# Mutating a nanobody against a DUF1653 domain-containing protein

The target is a DUF1653 domain-containing protein from Alphaproteobacteria.

Target sequence: MSAPVEEMARYRCTGDDGTPLVVVEYRYIFTTEGDAGVRQHPGAAWLSLLNGEPVRYVDADTFEVTSSGEMLRRA

Starting nanobody, numbered sequentially along its chain: QVQLVESGGGLVQPGGSLRLSCAASGFTFSNYQMNWYRQVPGQGLEWVTSINDIGFPQYADSVKGRFTVSRDNPKSTVSLQMNSLKPEDTGVYYCMAMDLFNPHIPHWGQGTQVTVSS

In silico complex, binder last:
């Protein structure tokens, strides 16, 4: 089962040295057709930097770049 | 060969509890975000919960406070504890594995039926 992906949010963050970075949240979007028309349902979320590099949640205010281990805090 | 096998479904009365499990093989489990979806017959899939590779959970609003997702990386399993079950929780529950480096290629299990009825 595959679905389109949409950008849901951007988070302004700071890295280890105070450098501003942006983390983007994506979700699958599922679509169903029914008698009442087309409905969209958000699916699982995932995160990346603007350049596509994967990011993970550590907690609600903290992210980690998966490849480097760099901690990012929401501004 | 990637394989996901769900178990633990069944018939339960409203207000009851069930614990679902998903056993994974064929990939490096600790690198994947694990997800639970459910499907009501005749409707599309509804996302229920996710737990990322390091254990951070997210929940759909409809299940927050009632469901708890967890993972056991040594056993390559993800579990879903479902409490205070309602008839609207009825459906086929699927686990889905998502590689954070390749999120466009999800792997799906075959599903386990949960029926909440008096």
């Amino acid at each position: 089962m595959s679905a389109p992906v949409e950008e849901m949010a951007r988070y302004r963050c700071t890295g280890d040295d105070g450098t501003p970075l942006v983390v983007v949240e994506y979700r699958y979007i599922f679509t169903t057709e029914g008698d009442a028309g087309v409905r969209q349902h958000p699916g699982a979320a995932w995160l990346s930097l603007l350049n596509g590099e994967p990011v993970r949640y550590v907690d609600a205010d903290t992210f980690e770049v998966t490849s480097s281990g760099e901690m990012l805090r929401r501004a | 060969q990637v394989q996901l096998v769900e178990s633990g479904g069944g018939l339960v009365q409203p207000g009851g509890s069930l614990r679902l499990s998903c056993a994974a093989s064929g990939f490096t489990f600790s690198n994947y975000q694990m997800n639970w979806y459910r499907q009501v017959p005749g409707q599309g899939l509804e996302w229920v919960t996710s737990i990322n590779d390091i254990g951070f959970p997210q929940y759909a609003d409809s299940v927050k406070g009632r469901f708890t997702v967890s993972r056991d990386n040594p056993k390559s399993t993800v579990s879903l504890q479902m409490n205070s079950l309602k008839p609207e929780d009825t459906g086929v529950y699927y686990c889905m594995a998502m590689d954070l480096f390749n999120p466009h290629i999800p792997h799906w299990g075959q599903g386990t039926q949960v029926t909440v009825s008096s």

All structures and outcomes here come from a prediction model, not from measurement, and real binding may differ.

## Round 1: Positions 56 and 104

Tyrosine in place of Phe56 in the nanobody's CDR2, together with arginine in place of His104 in CDR3, is predicted to boost binding. Tyr56 keeps the old ring's packing on target Tyr57 and Asp59 and adds Val58, covering more of that strand. Arg104 stays against target Val5 but loses the histidine's contact with Trp46. The tyrosine may be responsible, though neither mutation is tested alone. Both carry forward into the new parent, the best design so far.

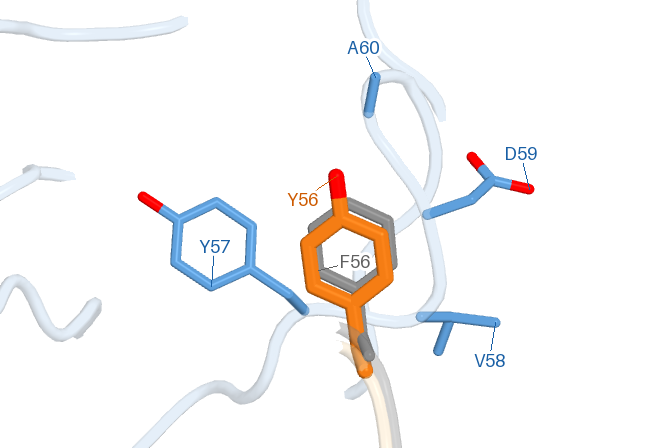
Tyrosine (orange) in place of Phe56 (gray), with target Tyr57, Val58 and Asp59 in blue. The close-ups each come from a single predicted structure, whose polar contacts are dashed; some don't hold up in repeat predictions, and the text doesn't count them.

## Round 2: Position 98

With phenylalanine in place of Met98 in CDR3, the nanobody is expected to be a stronger binder than its parent. The methionine rests on target Trp46, while the new ring meets both Trp46 and Tyr28. An aromatic side chain probably fits better against these aromatic neighbours. Elsewhere, binder Arg104 gains contact with target Trp46, and binder Tyr37 leaves target Gly43. This variant becomes the parent.

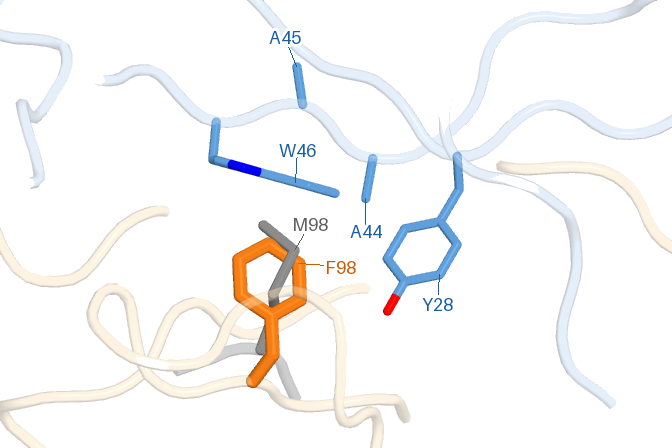
Phenylalanine in place of Met98, beside target Tyr28, Ala44 and Trp46.

## Round 3: Position 53

Serine in place of Asp53 in CDR2 brings a large predicted loss. The aspartate lies against target Arg56 and forms a salt bridge with it, whereas the serine variant cannot be placed reliably on the target. A short, neutral side chain cannot pair with arginine's positive charge in the same way, which is the likely cause. The parent stays.

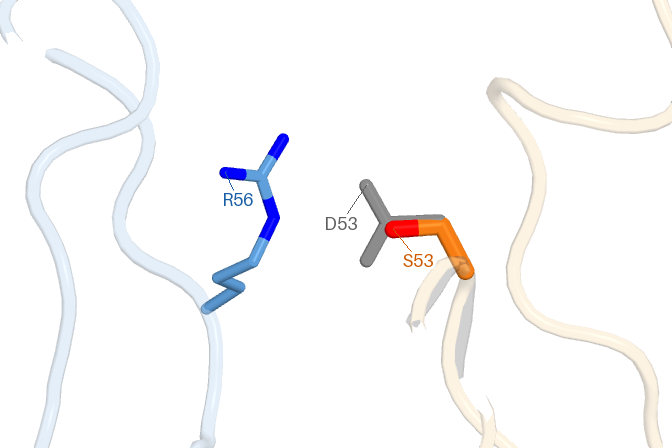
Serine in place of Asp53, overlaid on the parent's pose near target Arg56.

## Round 4: Positions 35 and 56

Methionine in place of Asn35 in CDR1 and serine in place of Tyr56 make the nanobody far less likely to bind, by the model. In the parent, Asn35 sits against target Ala44, and Tyr56 covers target Tyr57 through Asp59. No dependable binding arrangement emerges for the variant. Crowding by methionine or removal of the ring could each be to blame, and neither mutation is kept.

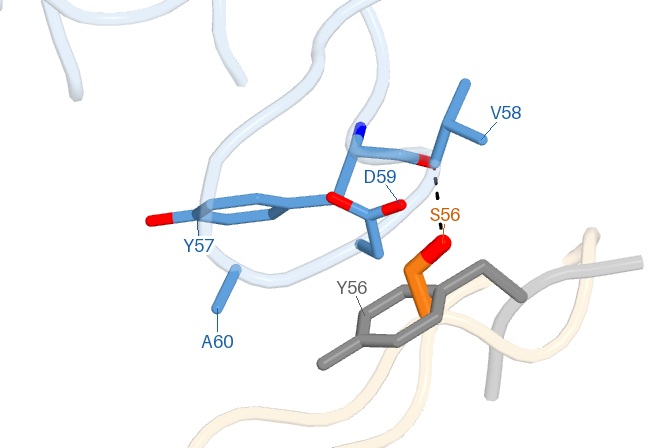
Serine in place of Tyr56, with target Tyr57 through Ala60.

## Round 5: Positions 35 and 105

Arginine in place of Asn35, paired with asparagine in place of Ile105 in CDR3, is predicted to diminish binding sharply. The model settles on no convincing complex. Since the parent's Ile105 only grazes target Tyr28, suspicion falls more on the long, charged arginine, which may not fit where asparagine meets target Ala44. The pair leaves that unproven and is discarded.

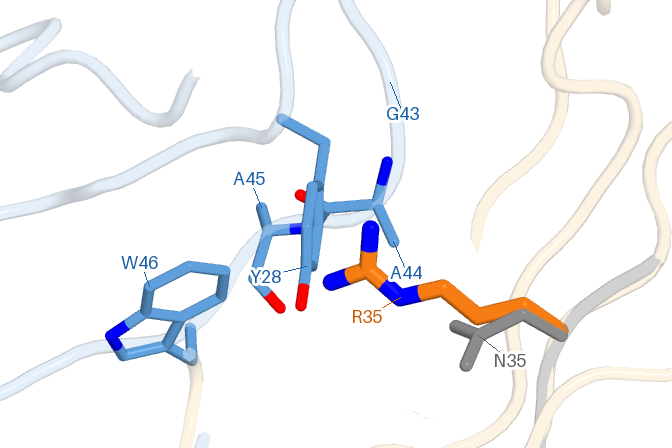
Arginine in place of Asn35, superimposed on the parent's pose near target Tyr28 and Gly43 through Trp46.

## Round 6: Positions 101 and 103

A much weaker binder is expected from valine in place of Phe101 and serine in place of Pro103, both in CDR3. Position 101 trades target Pro54 for Thr66. The parent's Pro103 packs against target Trp46 and hydrogen-bonds through its backbone to target Tyr28, but serine holds no stable contact. The backbone of binder Arg104 takes over the bond to Tyr28, so the loss may reflect proline's missing packing or rigidity. The parent is retained.

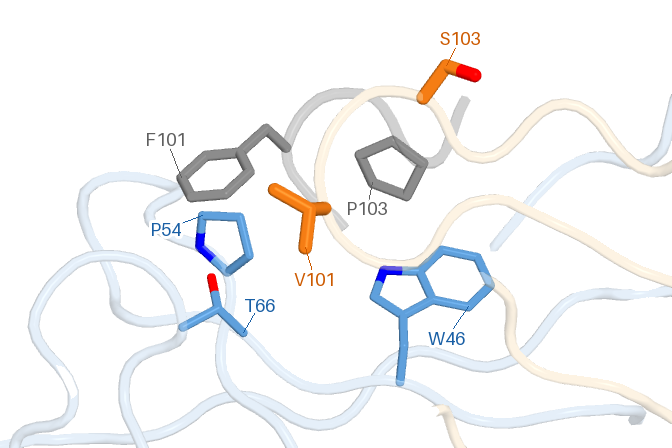
Valine in place of Phe101 and serine in place of Pro103, with target Trp46, Pro54 and Thr66.

## Round 7: Positions 101 and 105

Glycine in place of Phe101 and leucine in place of Ile105 yield a predicted gain. The contacts do not explain it: glycine merely brushes target Pro54, where phenylalanine packs, and leucine touches target Tyr28 as lightly as isoleucine does. Glycine's flexibility might let CDR3 settle more comfortably, but the credit cannot be divided. Both mutations enter the parent.

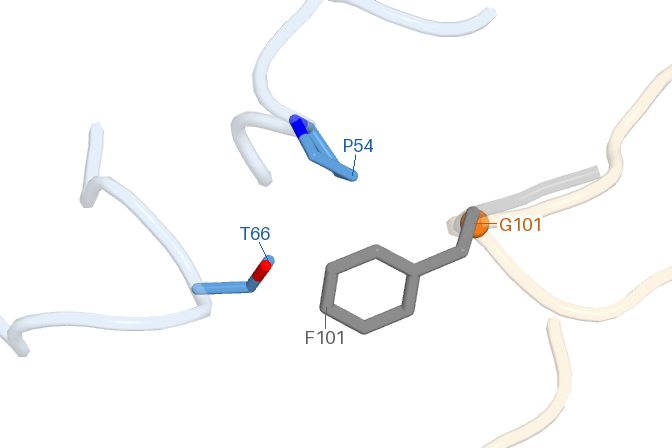
Glycine in place of Phe101, near target Pro54 and Thr66.

## Round 8: Positions 54 and 56

In CDR2, valine in place of Ile54 and methionine in place of Tyr56 are predicted to diminish binding greatly. The shorter valine keeps target Arg56, and methionine keeps target Tyr57 and Asp59, but both lose target Val58. Binder Asn35 also comes away from target Ala44. Uncovering the hydrophobic Val58 plausibly contributes, and the parent stands.

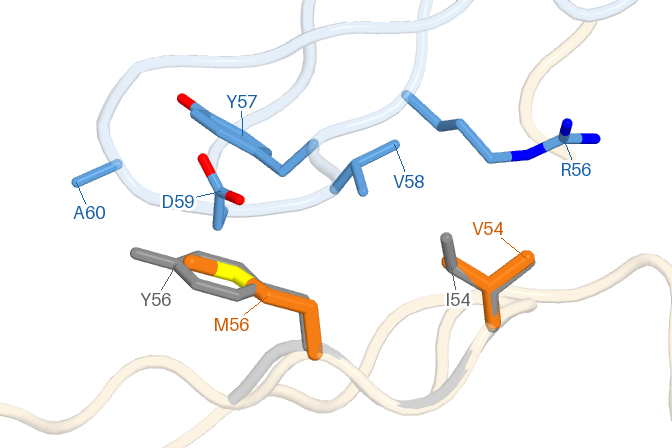
Valine in place of Ile54 and methionine in place of Tyr56, along target Arg56 through Ala60.

## Round 9: Positions 50 and 104

Phenylalanine in place of Ser50 in CDR2, with isoleucine in place of Arg104, leaves predicted binding about the same. Serine hardly reaches target Ala44, while the ring presses on Ala44, Ala45 and Tyr57. Isoleucine, however, only skims target Val5 and Trp46, where arginine packs. Binder Gln58 also exchanges packing on target Tyr57 for a hydrogen bond to Arg27. Gains and losses may cancel, and the parent is unchanged.

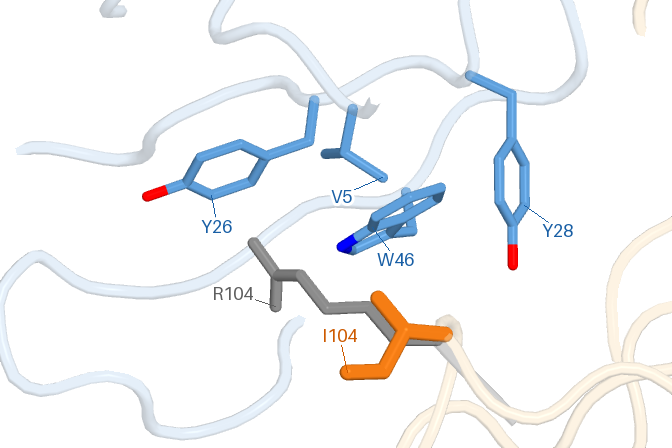
Isoleucine in place of Arg104, among target Val5, Tyr26, Tyr28 and Trp46.

## Round 10: Positions 52 and 103

With aspartate in place of Asn52 in CDR2 and valine in place of Pro103, the model finds binding far less likely. It offers no trustworthy pose. The mutations put at risk both Asn52's hydrogen bond to the backbone of target Tyr57 and Pro103's hold on target Tyr28 and Trp46. Either could account for the result, and both are dropped.

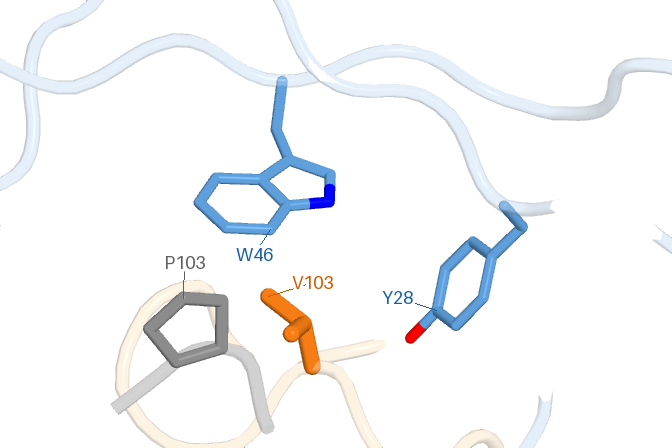
Valine in place of Pro103, beside target Tyr28 and Trp46.

## Round 11: Positions 98 and 100

Methionine in place of Phe98 and valine in place of Leu100, both in CDR3, give a predicted loss. In this parent, Phe98 contacts target Tyr28, Ala44 and Trp46, of which methionine retains only Trp46. Position 100 makes just glancing contacts with either side chain. The result agrees with round 2 in favoring the ring, although valine may contribute. The parent remains.

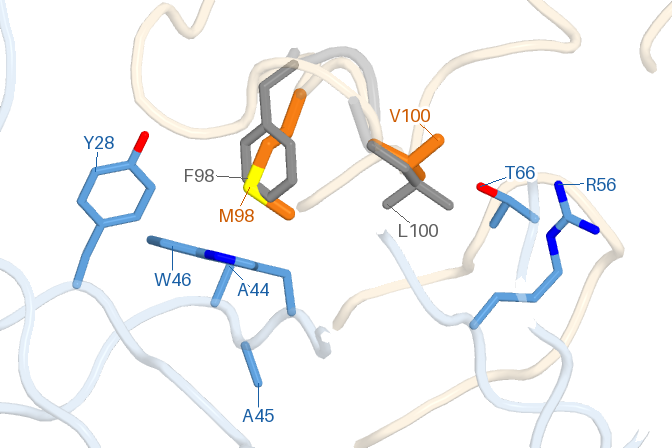
Methionine in place of Phe98 and valine in place of Leu100, with target Tyr28, Ala44, Trp46, Arg56 and Thr66.

## Round 12: Positions 56 and 106

The nanobody is expected to be a weaker binder with phenylalanine in place of Tyr56 and glycine in place of Pro106 in CDR3. Without its hydroxyl, the ring holds target Tyr57 and Asp59 but loses Val58, reversing the change in round 1. Proline lightly touches target Met1 and Tyr28, and glycine only Tyr28, though glycine could also loosen the loop. Neither mutation is adopted.

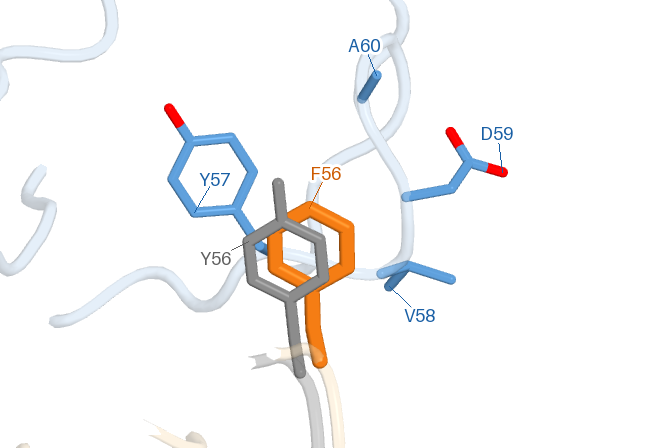
Phenylalanine in place of Tyr56, next to target Tyr57, Val58 and Asp59.

## Round 13: Position 100

Glutamate in place of Leu100 is predicted to diminish binding. Leucine grazes target Pro54, Arg56 and Thr66, and glutamate is similarly loose against Pro54, Val55 and Arg56. No salt bridge forms, a reminder that nearby opposite charges need not pair. Binder Tyr56 also loses target Val58, so part of the cost may be indirect. The parent keeps its leucine.

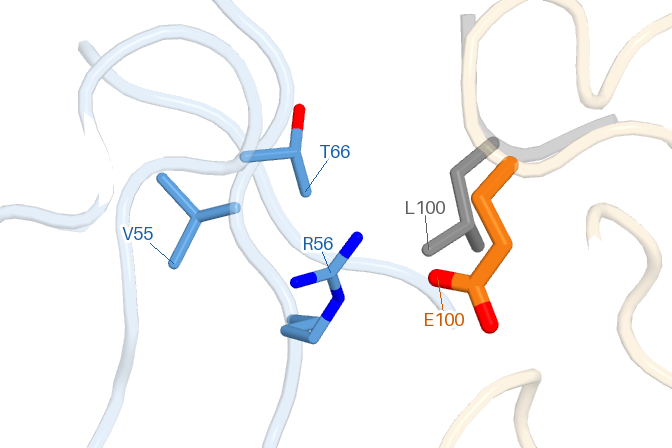
Glutamate in place of Leu100, near target Val55, Arg56 and Thr66.

## Round 14: Positions 56 and 100

Serine in place of Tyr56, combined with valine in place of Leu100, produces a large predicted loss. Serine hydrogen-bonds to the backbone of target Tyr57 and Val58, but its packing shrinks to Tyr57 alone. Valine just brushes target Pro54. Farther off, binder Gln58 loses target Tyr57, and binder Trp108 loses target Met1. The new hydrogen bonds apparently cannot repay the lost packing, and the variant is set aside.

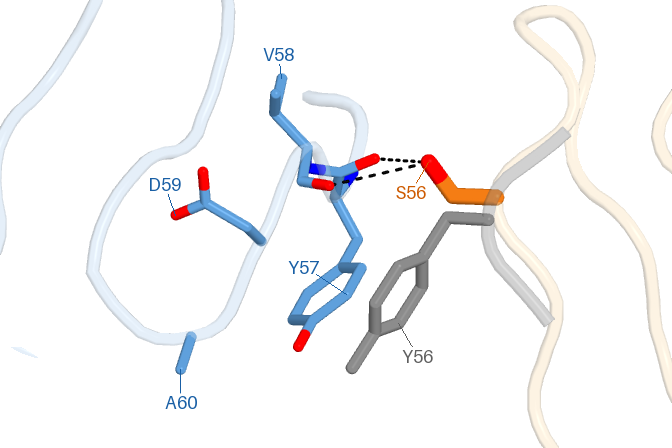
Serine in place of Tyr56, alongside target Tyr57, Val58 and Asp59.

## Round 15: Position 56

On its own, asparagine in place of Tyr56 leaves the nanobody much less likely to bind, by the model. Like serine, it hydrogen-bonds to the backbone of target Tyr57 and Val58. It packs on Val58 but gives up the ring's packing on Tyr57 and Asp59. This single mutation suggests that broad coverage of the strand matters more here than added hydrogen bonds. Tyr56 stays in the parent.

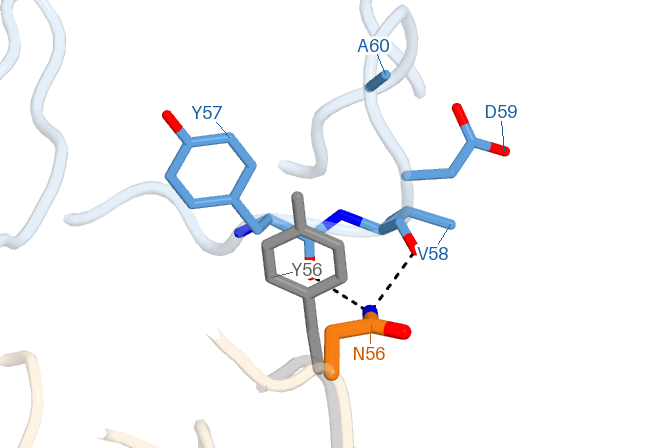
Asparagine in place of Tyr56, with target Tyr57 through Ala60.

## Round 16: Positions 56 and 106

Phenylalanine in place of Tyr56 and tyrosine in place of Pro106 are expected to make a far weaker binder. Position 56 again loses target Val58. Tyr106 gains packing on target Ala3 and Tyr28, but binder Arg104 loses target Val5 and Trp46, and binder Trp108 loses target Met1. Round 12 differs only in having glycine at 106 and suffers less, so the bulky tyrosine probably displaces its neighbours. The parent is kept.

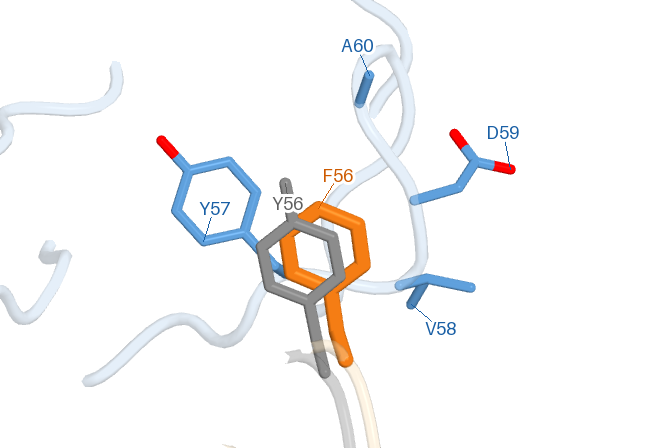
Phenylalanine in place of Tyr56, beside target Tyr57 through Ala60.

## Round 17: Positions 52 and 104

Aspartate in place of Asn52 and proline in place of Arg104 lead to a steep predicted loss. The model cannot position this variant with confidence. Aspartate lacks the amide hydrogens that Asn52 may donate to the backbone of target Tyr57. Proline constrains the loop and removes the long side chain lying on target Val5 and Trp46. Their effects cannot be separated, and neither carries forward.

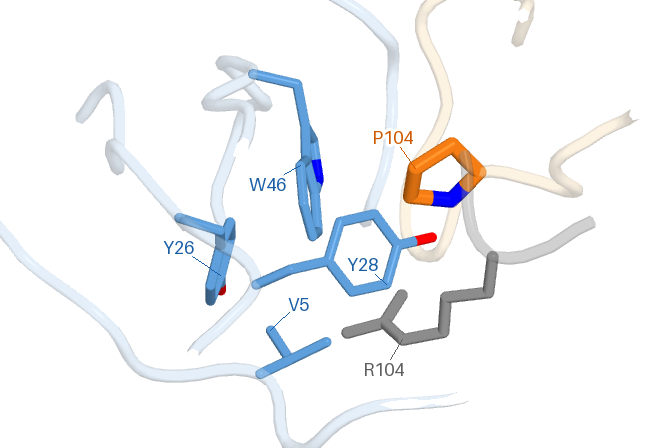
Proline in place of Arg104, with target Val5, Tyr26, Tyr28 and Trp46.

## Round 18: Position 52

Leucine in place of Asn52 is predicted to diminish binding severely. No reliable complex emerges. Leucine is close to asparagine in size, but its side chain cannot hydrogen-bond to the backbone of target Tyr57. A need for a hydrogen-bond donor here would fit this result and both aspartate variants. The parent keeps Asn52.

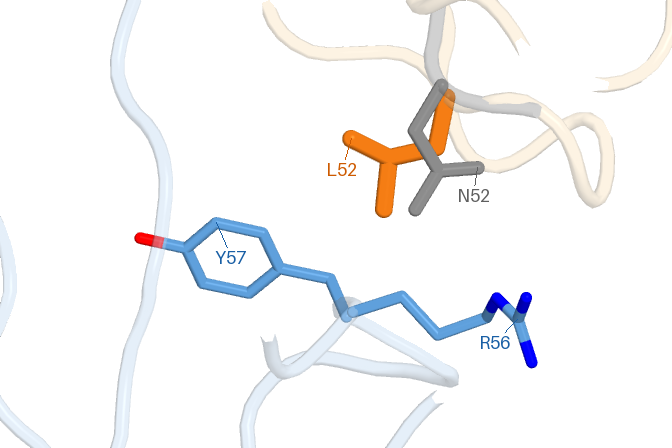
Leucine in place of Asn52, overlaid on the parent's pose beside target Arg56 and Tyr57.

## What the predictions favor for this target

The best design is the parent made in round 7, carrying Tyr56, Phe98, Gly101, Arg104 and Leu105. It is expected to be a much stronger binder than the starting nanobody, and its interface is modelled with confidence.

Final sequence: QVQLVESGGGLVQPGGSLRLSCAASGFTFSNYQMNWYRQVPGQGLEWVTSINDIGYPQYADSVKGRFTVSRDNPKSTVSLQMNSLKPEDTGVYYCMAFDLGNPRLPHWGQGTQVTVSS

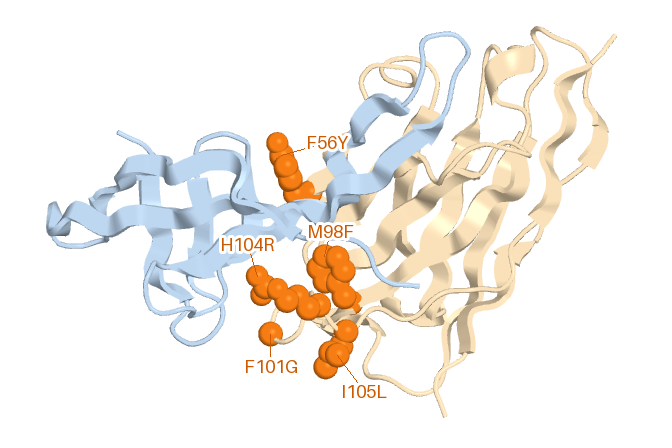
The final complex, with the target pale blue, the nanobody pale orange and side chains that differ from the start as orange spheres.

Along the target strand from Arg56 to Asp59, the predictions favor a closely matched CDR2. It offers an amide at 52 for the backbone hydrogen bond, an acid at 53 for the salt bridge, and tyrosine at 56 for broad packing, probably helped by isoleucine at 54.

Around target Tyr28 and Trp46, they favor an aromatic ring at binder position 98. Proline at 103 and 106 also looks worth keeping, though that evidence comes from paired mutations. Binder Asn35 and the framework residues Tyr37 and Trp47 meet target Ala44, while binder positions 50, 101, 104 and 105 tolerate some change.

The predictions argue against removing the polar pairings at binder positions 52 and 53, trading the ring at 56 for a small polar group, or placing glutamate at 100. Bulk at 106, and possibly at 35, is also disfavored. Extra packing seems most useful when it leaves the neighbouring contacts largely intact.